Q: The target is a bacterial recombinase, with this sequence: MAKKPNKATKELYKKAVNFGCVVCKLHMGVYTEPCIHHLTGAGMGKKSDKIIPLCHTHHQGIEGIHHIGTKKWEKKFGSQSDLAQYFLAQD

The starting antibody Fv, numbered sequentially along each chain, is: VH: QVQLQQSDAELVKPGASVKISCKASGYTFTDYEMHWAKQKPEQGLEWIGYIFLKFGKIKYNEKFKGKATLTADKSSSTAYMQLNSLTSEDSAVYFCKRAPLSHWGQGTTLTVSS VL: DIQMTQSPASLSVSVGETVTITCRASENIYGIVAWYQQKQGKSPQLLVYAFLRLADGVPSRFSGSGSGTQYSLKINSLQSEDFGSYYCQHDLNTPWTFGGGTRLEIK

Modelled complex:
């Protein structure tokens, strides 16, 4: 099971759902219902506490980071770390 | 085709108020932030604020709080900016702009003159 | 607030030359920068957006570069239609601030 969210994590997830997919926002200007993507580096293994909201298409779907792979995805849509900082900077 | 059509140029007296409109077409109006910017002839661009109807959000640049009021009419896909207590410093071209990917209206020239 | 410091304020250059316009952000903006061209009497037009991507229909002689706090717009082989003003803007968070602009005069 995923870890139970504490208060700060619950607030972050609520922010993520309200914000929508970061890729859809930046590249298409549209809100799309997101899933929570935990940043994982190549070879890191463990989930990061850093997150970005991604819709199904950009998370696990045909253009998803878990489908086309991290390097190809980041070349196409921006680095995960930059996208995470973008998301964190939003109100 | 995305289009933002702004209302005509205005000539108004100091102390008055004006309401500039921005009619949107070619996209789902409520799904995008509508931004407003000010440009004086020899000065750069300043961001005024945005309205985002999907989540009922309105955000202002602190410089324009009290000066500008942003509203929108979902049924007509039209955004509005009201400018209050006009002075000559408010004379400028005002743009609406859909974020992101920066579709801009054609601009509305406001002249505040005694 | 993030400030965008743009330079130079103006340039006078010949057709065929290469120009670089720079913007410095007061803090890291993580590549969330836009560049606009504005012809006299017209609305700004998007040239470059987040992660230095060219907007659709923009000629390849335009390119964005940079990271962190330093960003540039480069115009190779200037054409007569490139005359006008250029602005950078960060799109990271509110308030979205613009650089002071660069007036590019051709010949």
């Amino acid at each position: 099971m995923a870890k139970k969210p504490n208060k700060a994590t619950k607030e972050l997830y609520k922010k993520a759902v309200n914000f929508g997919c970061v890729v859809c926002k930046l590249h298409m200007g549209v809100y799309t219902e997101p899933c929570i993507h935990h940043l994982t580096g190549a070879g890191m293994g463990k989930k990061s506490d850093k997150i970005i909201p991604l819709c199904h298409t950009h998370h696990q779907g045909i253009e998803g980071i878990h489908h086309i792979g991290t390097k190809k995805w980041e070349k196409k849509f921006g680095s995960q770390s930059d996208l995470a900082q973008y998301f964190l900077a939003q109100d | 085709q995305v289009q933002l059509q702004q209302s005509d140029a205005e000539l108004v007296k100091p102390g008055a108020s004006v309401k500039i409109s921005c009619k949107a077409s070619g996209y789902t109006f409520t799904d995008y932030e509508m931004h407003w910017a000010k440009q004086k002839p020899e000065q750069g661009l300043e961001w005024i604020g945005y309205i985002f109807l999907k989540f009922g959000k309105i955000k202002y640049n602190e410089k324009f709080k009290g000066k500008a009021t942003l509203t929108a009419d979902k049924s007509s896909s039209t955004a509005y900016m009201q400018l209050n207590s006009l002075t000559s410093e408010d004379s400028a071209v005002y743009f609406c702009k859909r974020a992101p990917l920066s579709h801009w209206g054609q601009g509305t020239t406001l002249t505040v003159s005694s | 607030d993030i400030q965008m410091t743009q330079s130079p304020a103006s340039l006078s250059v010949s057709v065929g030359e290469t120009v670089t316009i720079t913007c410095r952000a007061s803090e890291n903006i993580y590549g969330i920068v836009a560049w606009y061209q504005q012809k006299q009497g017209k609305s700004p037009q998007l040239l470059v957006y987040a992660f230095l991507r060219l907007a659709d229909g923009v000629p390849s002689r335009f390119s964005g570069s940079g990271s962190g706090t330093q960003y540039s717009l480069k115009i190779n082989s200037l054409q007569s239609e490139d005359f006008g003003s250029y602005y950078c803007q960060h799109d990271l968070n509110t308030p979205w601030t613009f650089g002071g602009g660069t007036r590019l005069e051709i010949k």

A: All structures and outcomes here are computed predictions, not measurements.

Q: The first trial is heavy p.Phe55Val/light p.Leu92Phe. Heavy Phe55 rests against target Asn18 and Tyr31, and light Leu92 against target Tyr86 and Ala89. Could the pair give the binder a tighter hold?

A: Yes, a tighter hold is predicted, making this the current lead. Heavy Val55 keeps only target Asn18, while light Phe92 adds target Gln85 and retains a backbone hydrogen bond to Gln90. The ring may cover that helix better, though either replacement could be responsible.

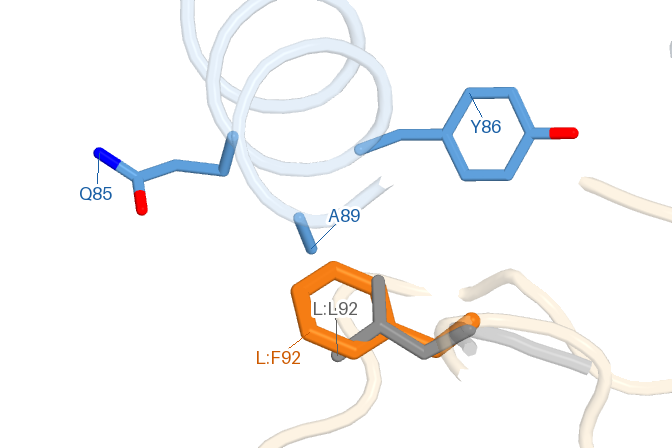
Light p.Leu92Phe, with the old side chain gray, the new one orange, and target Gln85, Tyr86 and Ala89 blue. The close-ups each come from a single predicted structure, whose polar contacts are dashed; the text follows the consensus of the predictions, so the two can differ.

Q: Heavy Val55 touches target Asn18, and light Phe51 meets target Leu26, His27, Phe77, Gly78, Asp82 and Leu83. True or false: heavy p.Val55Leu/light p.Phe51His strengthens binding.

A: False; predicted binding is essentially unchanged, so neither is kept. Light His51 has no stable contact, while heavy Leu55 adds target Tyr31. Gains and losses may cancel.

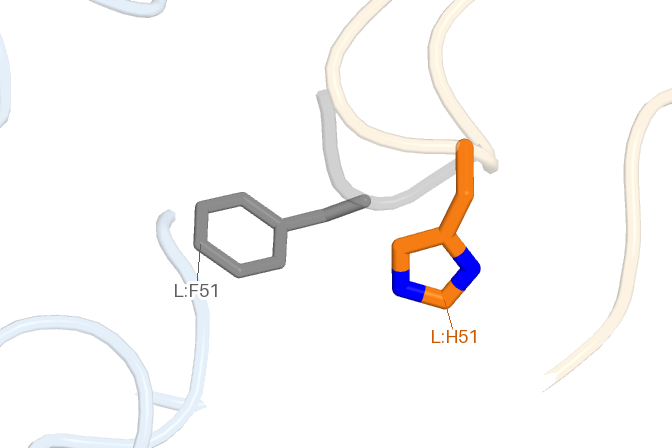
Light p.Phe51His, with the earlier binder overlaid on the new pose and no target residue near enough to draw.

Q: Heavy Tyr32 lies against target Gly29 and Val30, and light Ile32 against target Leu26 and Tyr86. Is heavy p.Tyr32Phe/light p.Ile32Leu deleterious to binding?

A: Yes, severely so in the prediction, and the pair is dropped. The antibody cannot be placed reliably, so its new contacts are unknown. The tyrosine's hydroxyl or the isoleucine's branching may matter, conservative as both replacements look.

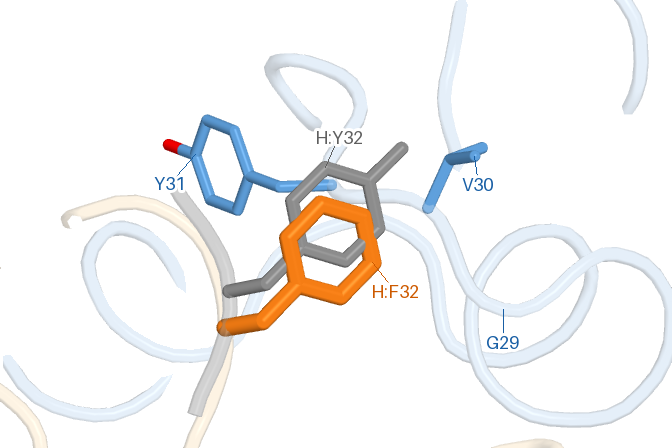
Heavy p.Tyr32Phe with target Gly29, Val30 and Tyr31.

Q: Heavy Pro100, in CDR-H3, contacts target Lys25 and Gly29. Tell me if heavy p.Pro100Gly compromises binding.

A: It doesn't; it strengthens predicted binding and joins the current lead. Glycine only grazes target Met28 and Gly29, but heavy Asp31 gains a backbone-to-backbone hydrogen bond with target Tyr31. Removing the rigid ring may let neighbouring loops settle closer.

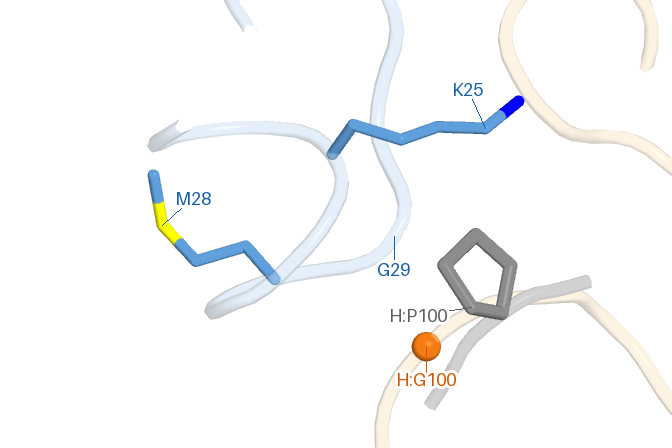
Heavy p.Pro100Gly with target Lys25, Met28 and Gly29.

Q: Heavy Arg98 just brushes target Met28. Does the heavy p.Arg98Val variant bind less or more avidly than the current lead?

A: Less avidly, as modelled, so arginine stays. Valine makes no lasting contact, and heavy Phe52 loses target Tyr31. With so little direct contact, arginine may instead support the shape of CDR-H3.

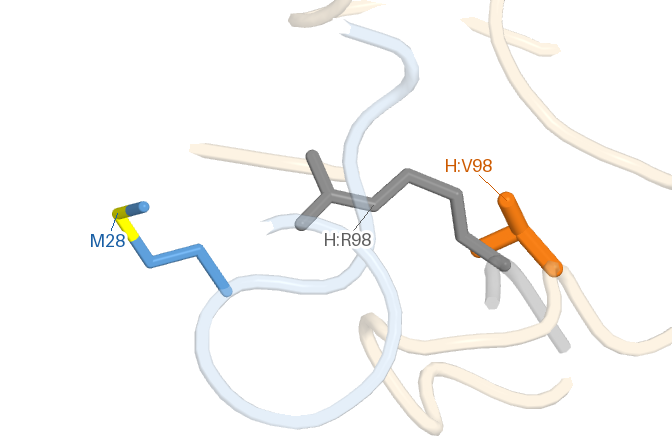
Heavy p.Arg98Val with target Met28.

Q: Heavy Asp31 pairs its backbone with target Tyr31, and light Tyr30 touches target Asp82 and Gln85. Would you expect heavy p.Asp31Leu/light p.Tyr30His to destabilise the complex?

A: No, the complex is predicted to be stabilised, and both are carried forward. Heavy Leu31 keeps the backbone bond and adds packing against target Val30 and Tyr31, greasy residues that plausibly suit leucine better than a charge. Light His30 retains only target Gln85. Meanwhile, light Tyr49 gains a hydrogen bond to target His27, and light Phe51 loses target Leu26, Phe77 and Gly78. Neither replacement can take sole credit.

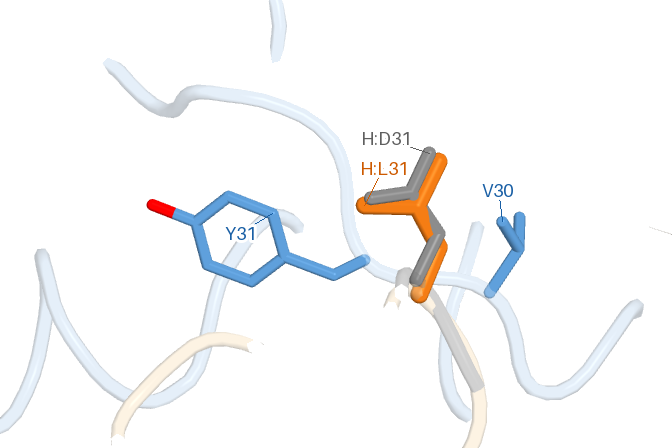
Heavy p.Asp31Leu with target Val30 and Tyr31.

Q: Heavy Leu101 skims target His27 and Met28. Could heavy p.Leu101Ser tighten the hold?

A: No, the computed hold stays similar, and leucine remains. Serine makes no consistent contact, which suggests those faint touches contribute little.

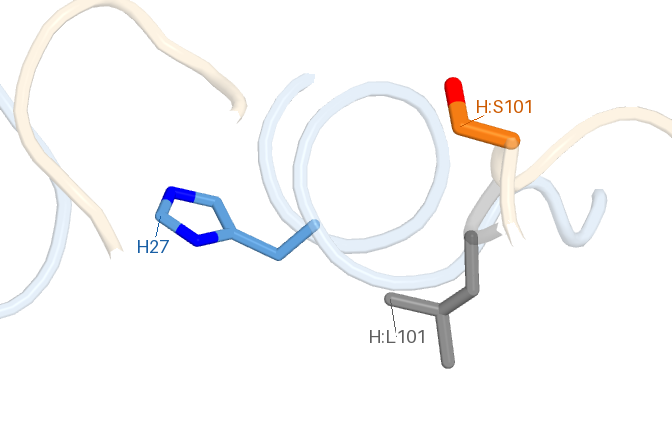
Heavy p.Leu101Ser with target His27.

Q: Heavy Tyr32 sits on target Gly29 and Val30, while heavy Tyr50 has no regular target partner. True or false: heavy p.Tyr32Lys/heavy p.Tyr50Phe strengthens binding.

A: False; predicted binding gets much weaker, and the current lead stands. Heavy Lys32 keeps those contacts and even hydrogen-bonds to the backbone of target Met28, while heavy Phe50 stays unengaged. The contacts don't explain the drop, though lysine may substitute poorly for a flat ring.

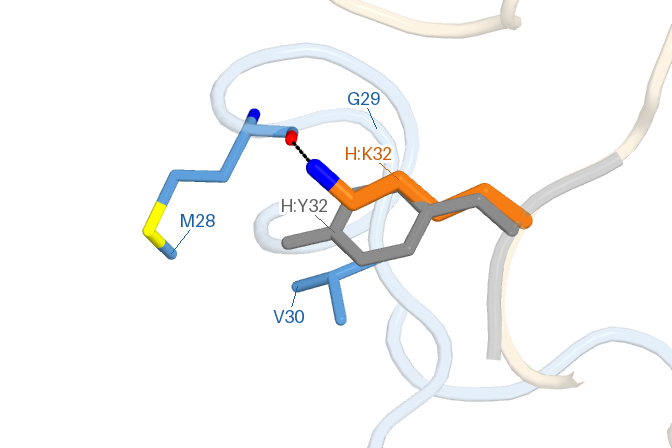
Heavy p.Tyr32Lys with target Met28, Gly29 and Val30.

Q: Heavy Arg98 grazes target Met28. Light Arg53 lies against target His27 and Phe77 and hydrogen-bonds to the backbone of Lys75 and Lys76. Is heavy p.Arg98Asp/light p.Arg53Leu deleterious?

A: Yes, it is predicted to be deleterious and is discarded. Heavy Asp98 has no firm contact, and light Leu53 only brushes target His27 and Lys76. Leucine's side chain cannot donate those hydrogen bonds, a likely cost, but losing heavy Arg98 may also contribute.

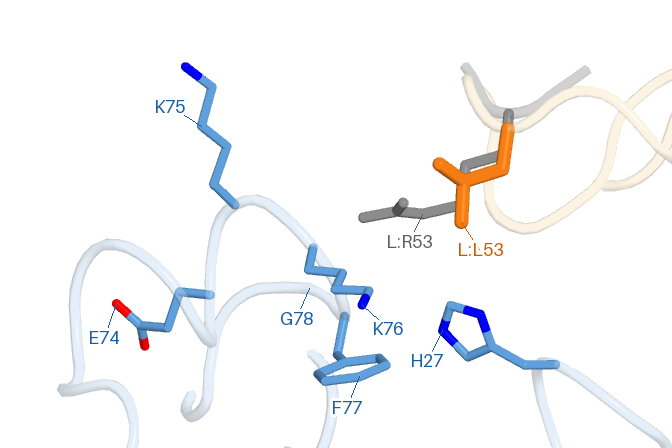
Light p.Arg53Leu with target His27 and Glu74 through Gly78.

Q: Heavy Lys57 hydrogen-bonds to the backbone of target Asp91, and light His30 touches target Gln85. Tell me if heavy p.Lys57Arg/light p.His30Tyr compromises binding.

A: No, modelled binding is intact but no better, so the current lead stays. Heavy Arg57 only skims target Asn18 and Asp91, while light Tyr30 regains target Asp82. Both positions may be tolerant, or the effects may offset.

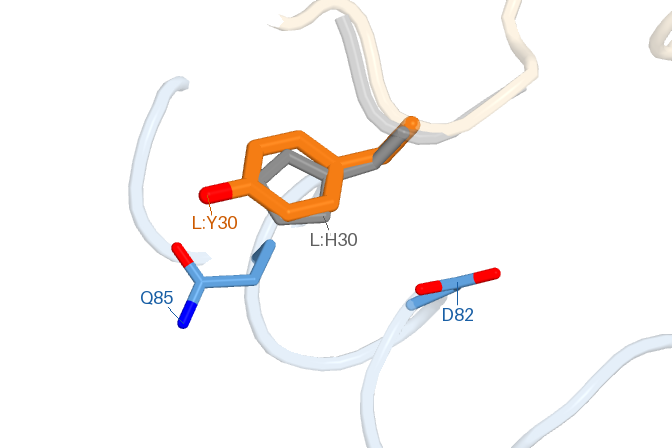
Light p.His30Tyr with target Asp82 and Gln85.

Q: Light Asp91 scarcely reaches target Tyr86 and Gln90, and light Asn93 rests on target Ala89. Does light p.Asp91Met/light p.Asn93Leu bind less or more avidly?

A: About equally avidly, by prediction, and it is not adopted. Both positions keep their contacts, so extra hydrophobicity seems to buy little. Elsewhere, light Phe51 recovers its lost packing while light Tyr49 loses its bond to target His27.

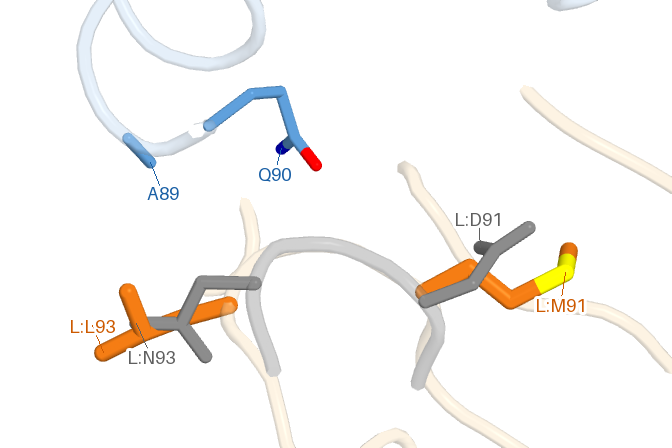
Light p.Asp91Met/light p.Asn93Leu with target Ala89 and Gln90.

Q: Heavy Leu31 covers target Val30 and Tyr31, and heavy Lys54 touches target Tyr31 and forms a salt bridge with target Glu33. Would you expect heavy p.Leu31Val/heavy p.Lys54Ile to destabilise the complex?

A: Yes, destabilisation is expected, so neither is kept. The shorter valine retains the backbone bond to target Tyr31 but stops packing against it. Isoleucine still touches that tyrosine but cannot form the salt bridge. Either loss could explain the result.

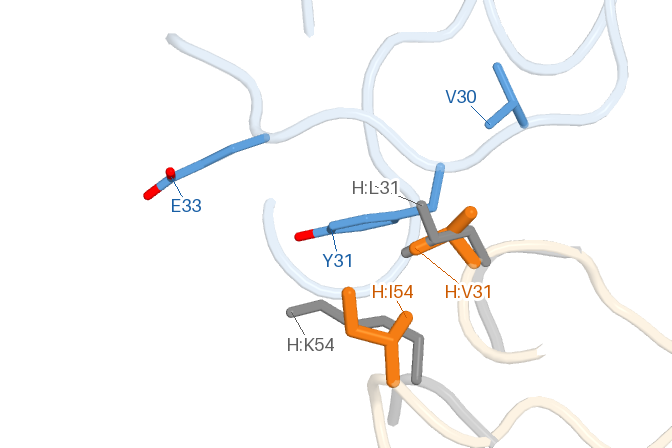
Heavy p.Leu31Val/heavy p.Lys54Ile with target Val30, Tyr31 and Glu33.

Q: Heavy Gly100 brushes target Met28 and Gly29, and light Phe92 spans target Gln85, Tyr86 and Ala89. Could heavy p.Gly100Glu/light p.Phe92Leu give a tighter hold?

A: No, a looser hold is predicted, and the current lead remains. Heavy Glu100 finds no stable partner, and light Leu92 keeps only target Ala89 and the backbone bond to Gln90. An unpaired charge or reduced helix coverage may be responsible.

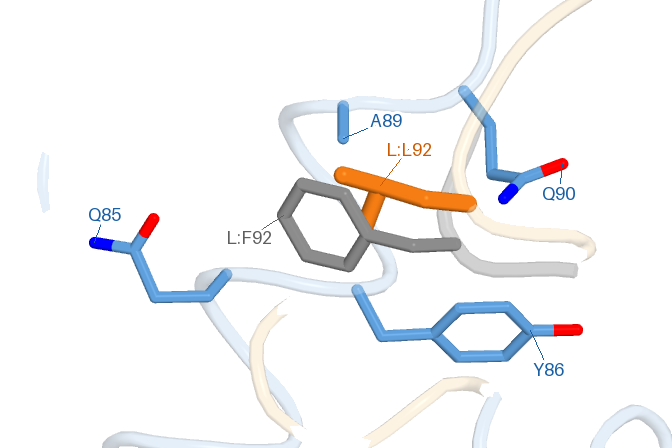
Light p.Phe92Leu with target Gln85, Tyr86, Ala89 and Gln90.

Q: Heavy Phe52 leans on target Tyr31, and heavy Ala99 lightly meets target Met28 and Gly29. True or false: heavy p.Phe52Tyr/heavy p.Ala99Pro strengthens binding.

A: False; computed binding gets weaker, so both are dropped. Heavy Tyr52 makes only glancing contact with target Asn18, Phe19, Lys25 and Tyr31, while heavy Pro99 touches what alanine did. The hydroxyl may disturb ring packing, or proline may constrain CDR-H3.

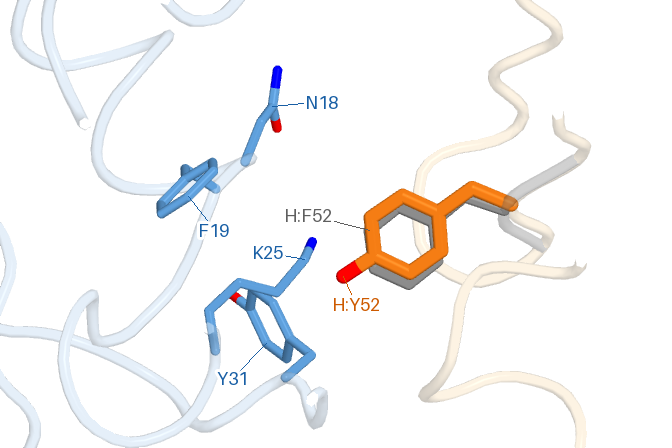
Heavy p.Phe52Tyr with target Asn18, Phe19, Lys25 and Tyr31.

Q: Heavy Gly100 still grazes target Met28 and Gly29, and light Phe92 covers target Gln85, Tyr86 and Ala89. Tell me if heavy p.Gly100Pro/light p.Phe92Tyr compromises binding.

A: Yes, predicted binding is compromised, and the pair is set aside. Light Tyr92 keeps its contacts and adds a hydrogen bond to the backbone of target Gln85, while heavy Pro100 has no persistent contact. Proline is the likelier cause, given its earlier comparison with glycine, but this trial doesn't separate them.

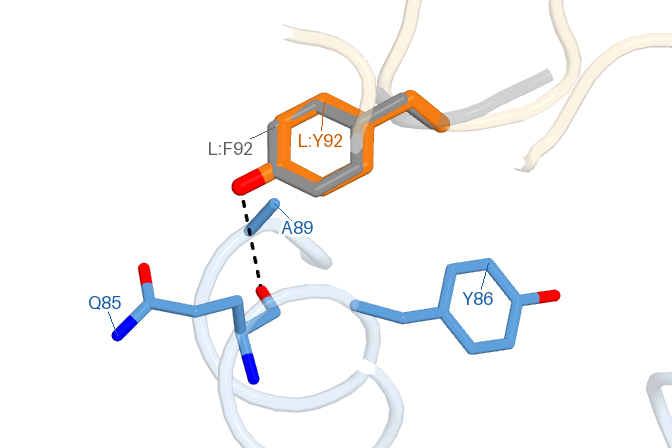
Light p.Phe92Tyr with target Gln85, Tyr86 and Ala89.

Q: Which design is best overall?

A: The one carrying heavy p.Asp31Leu/heavy p.Phe55Val/heavy p.Pro100Gly/light p.Tyr30His/light p.Leu92Phe. It is predicted to bind far better than the start, with a confidently modelled interface. Its sequence is: VH: QVQLQQSDAELVKPGASVKISCKASGYTFTLYEMHWAKQKPEQGLEWIGYIFLKVGKIKYNEKFKGKATLTADKSSSTAYMQLNSLTSEDSAVYFCKRAGLSHWGQGTTLTVSS VL: DIQMTQSPASLSVSVGETVTITCRASENIHGIVAWYQQKQGKSPQLLVYAFLRLADGVPSRFSGSGSGTQYSLKINSLQSEDFGSYYCQHDFNTPWTFGGGTRLEIK

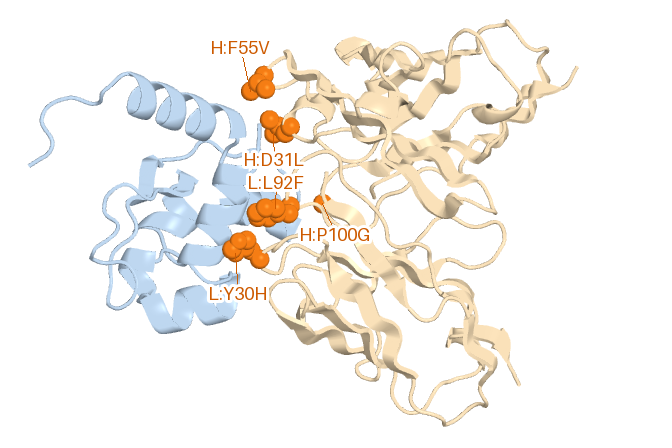
The whole final complex, with the target pale blue, the binder pale orange, and side chains that differ from the start as orange spheres.

Q: What does this target want from a binder?

A: Around the target loop from Gly29 to Tyr31, the predictions favor hydrophobic and aromatic packing from heavy Leu31, Tyr32 and Phe52. Complementary charges flank it, with heavy Glu33 meeting target Lys25 and heavy Lys54 meeting target Glu33. In heavy CDR-H3, single replacements favor flexible Gly100 over proline and Arg98 over valine.

On the target helices, they favor an aromatic light Phe92 and a branched light Ile32 near target Tyr86, plus light Arg53 donating hydrogen bonds to the backbone of target Lys75 and Lys76. These preferences, like those around the loop, rest on contacts and paired replacements, so they are less certain.

Heavy positions 57 and 101 and light positions 30, 51, 91 and 93 appear more tolerant. The predictions disfavor stiffening CDR-H3, removing the charges at heavy Lys54, heavy Arg98 or light Arg53, and especially the pairs that replace heavy Tyr32.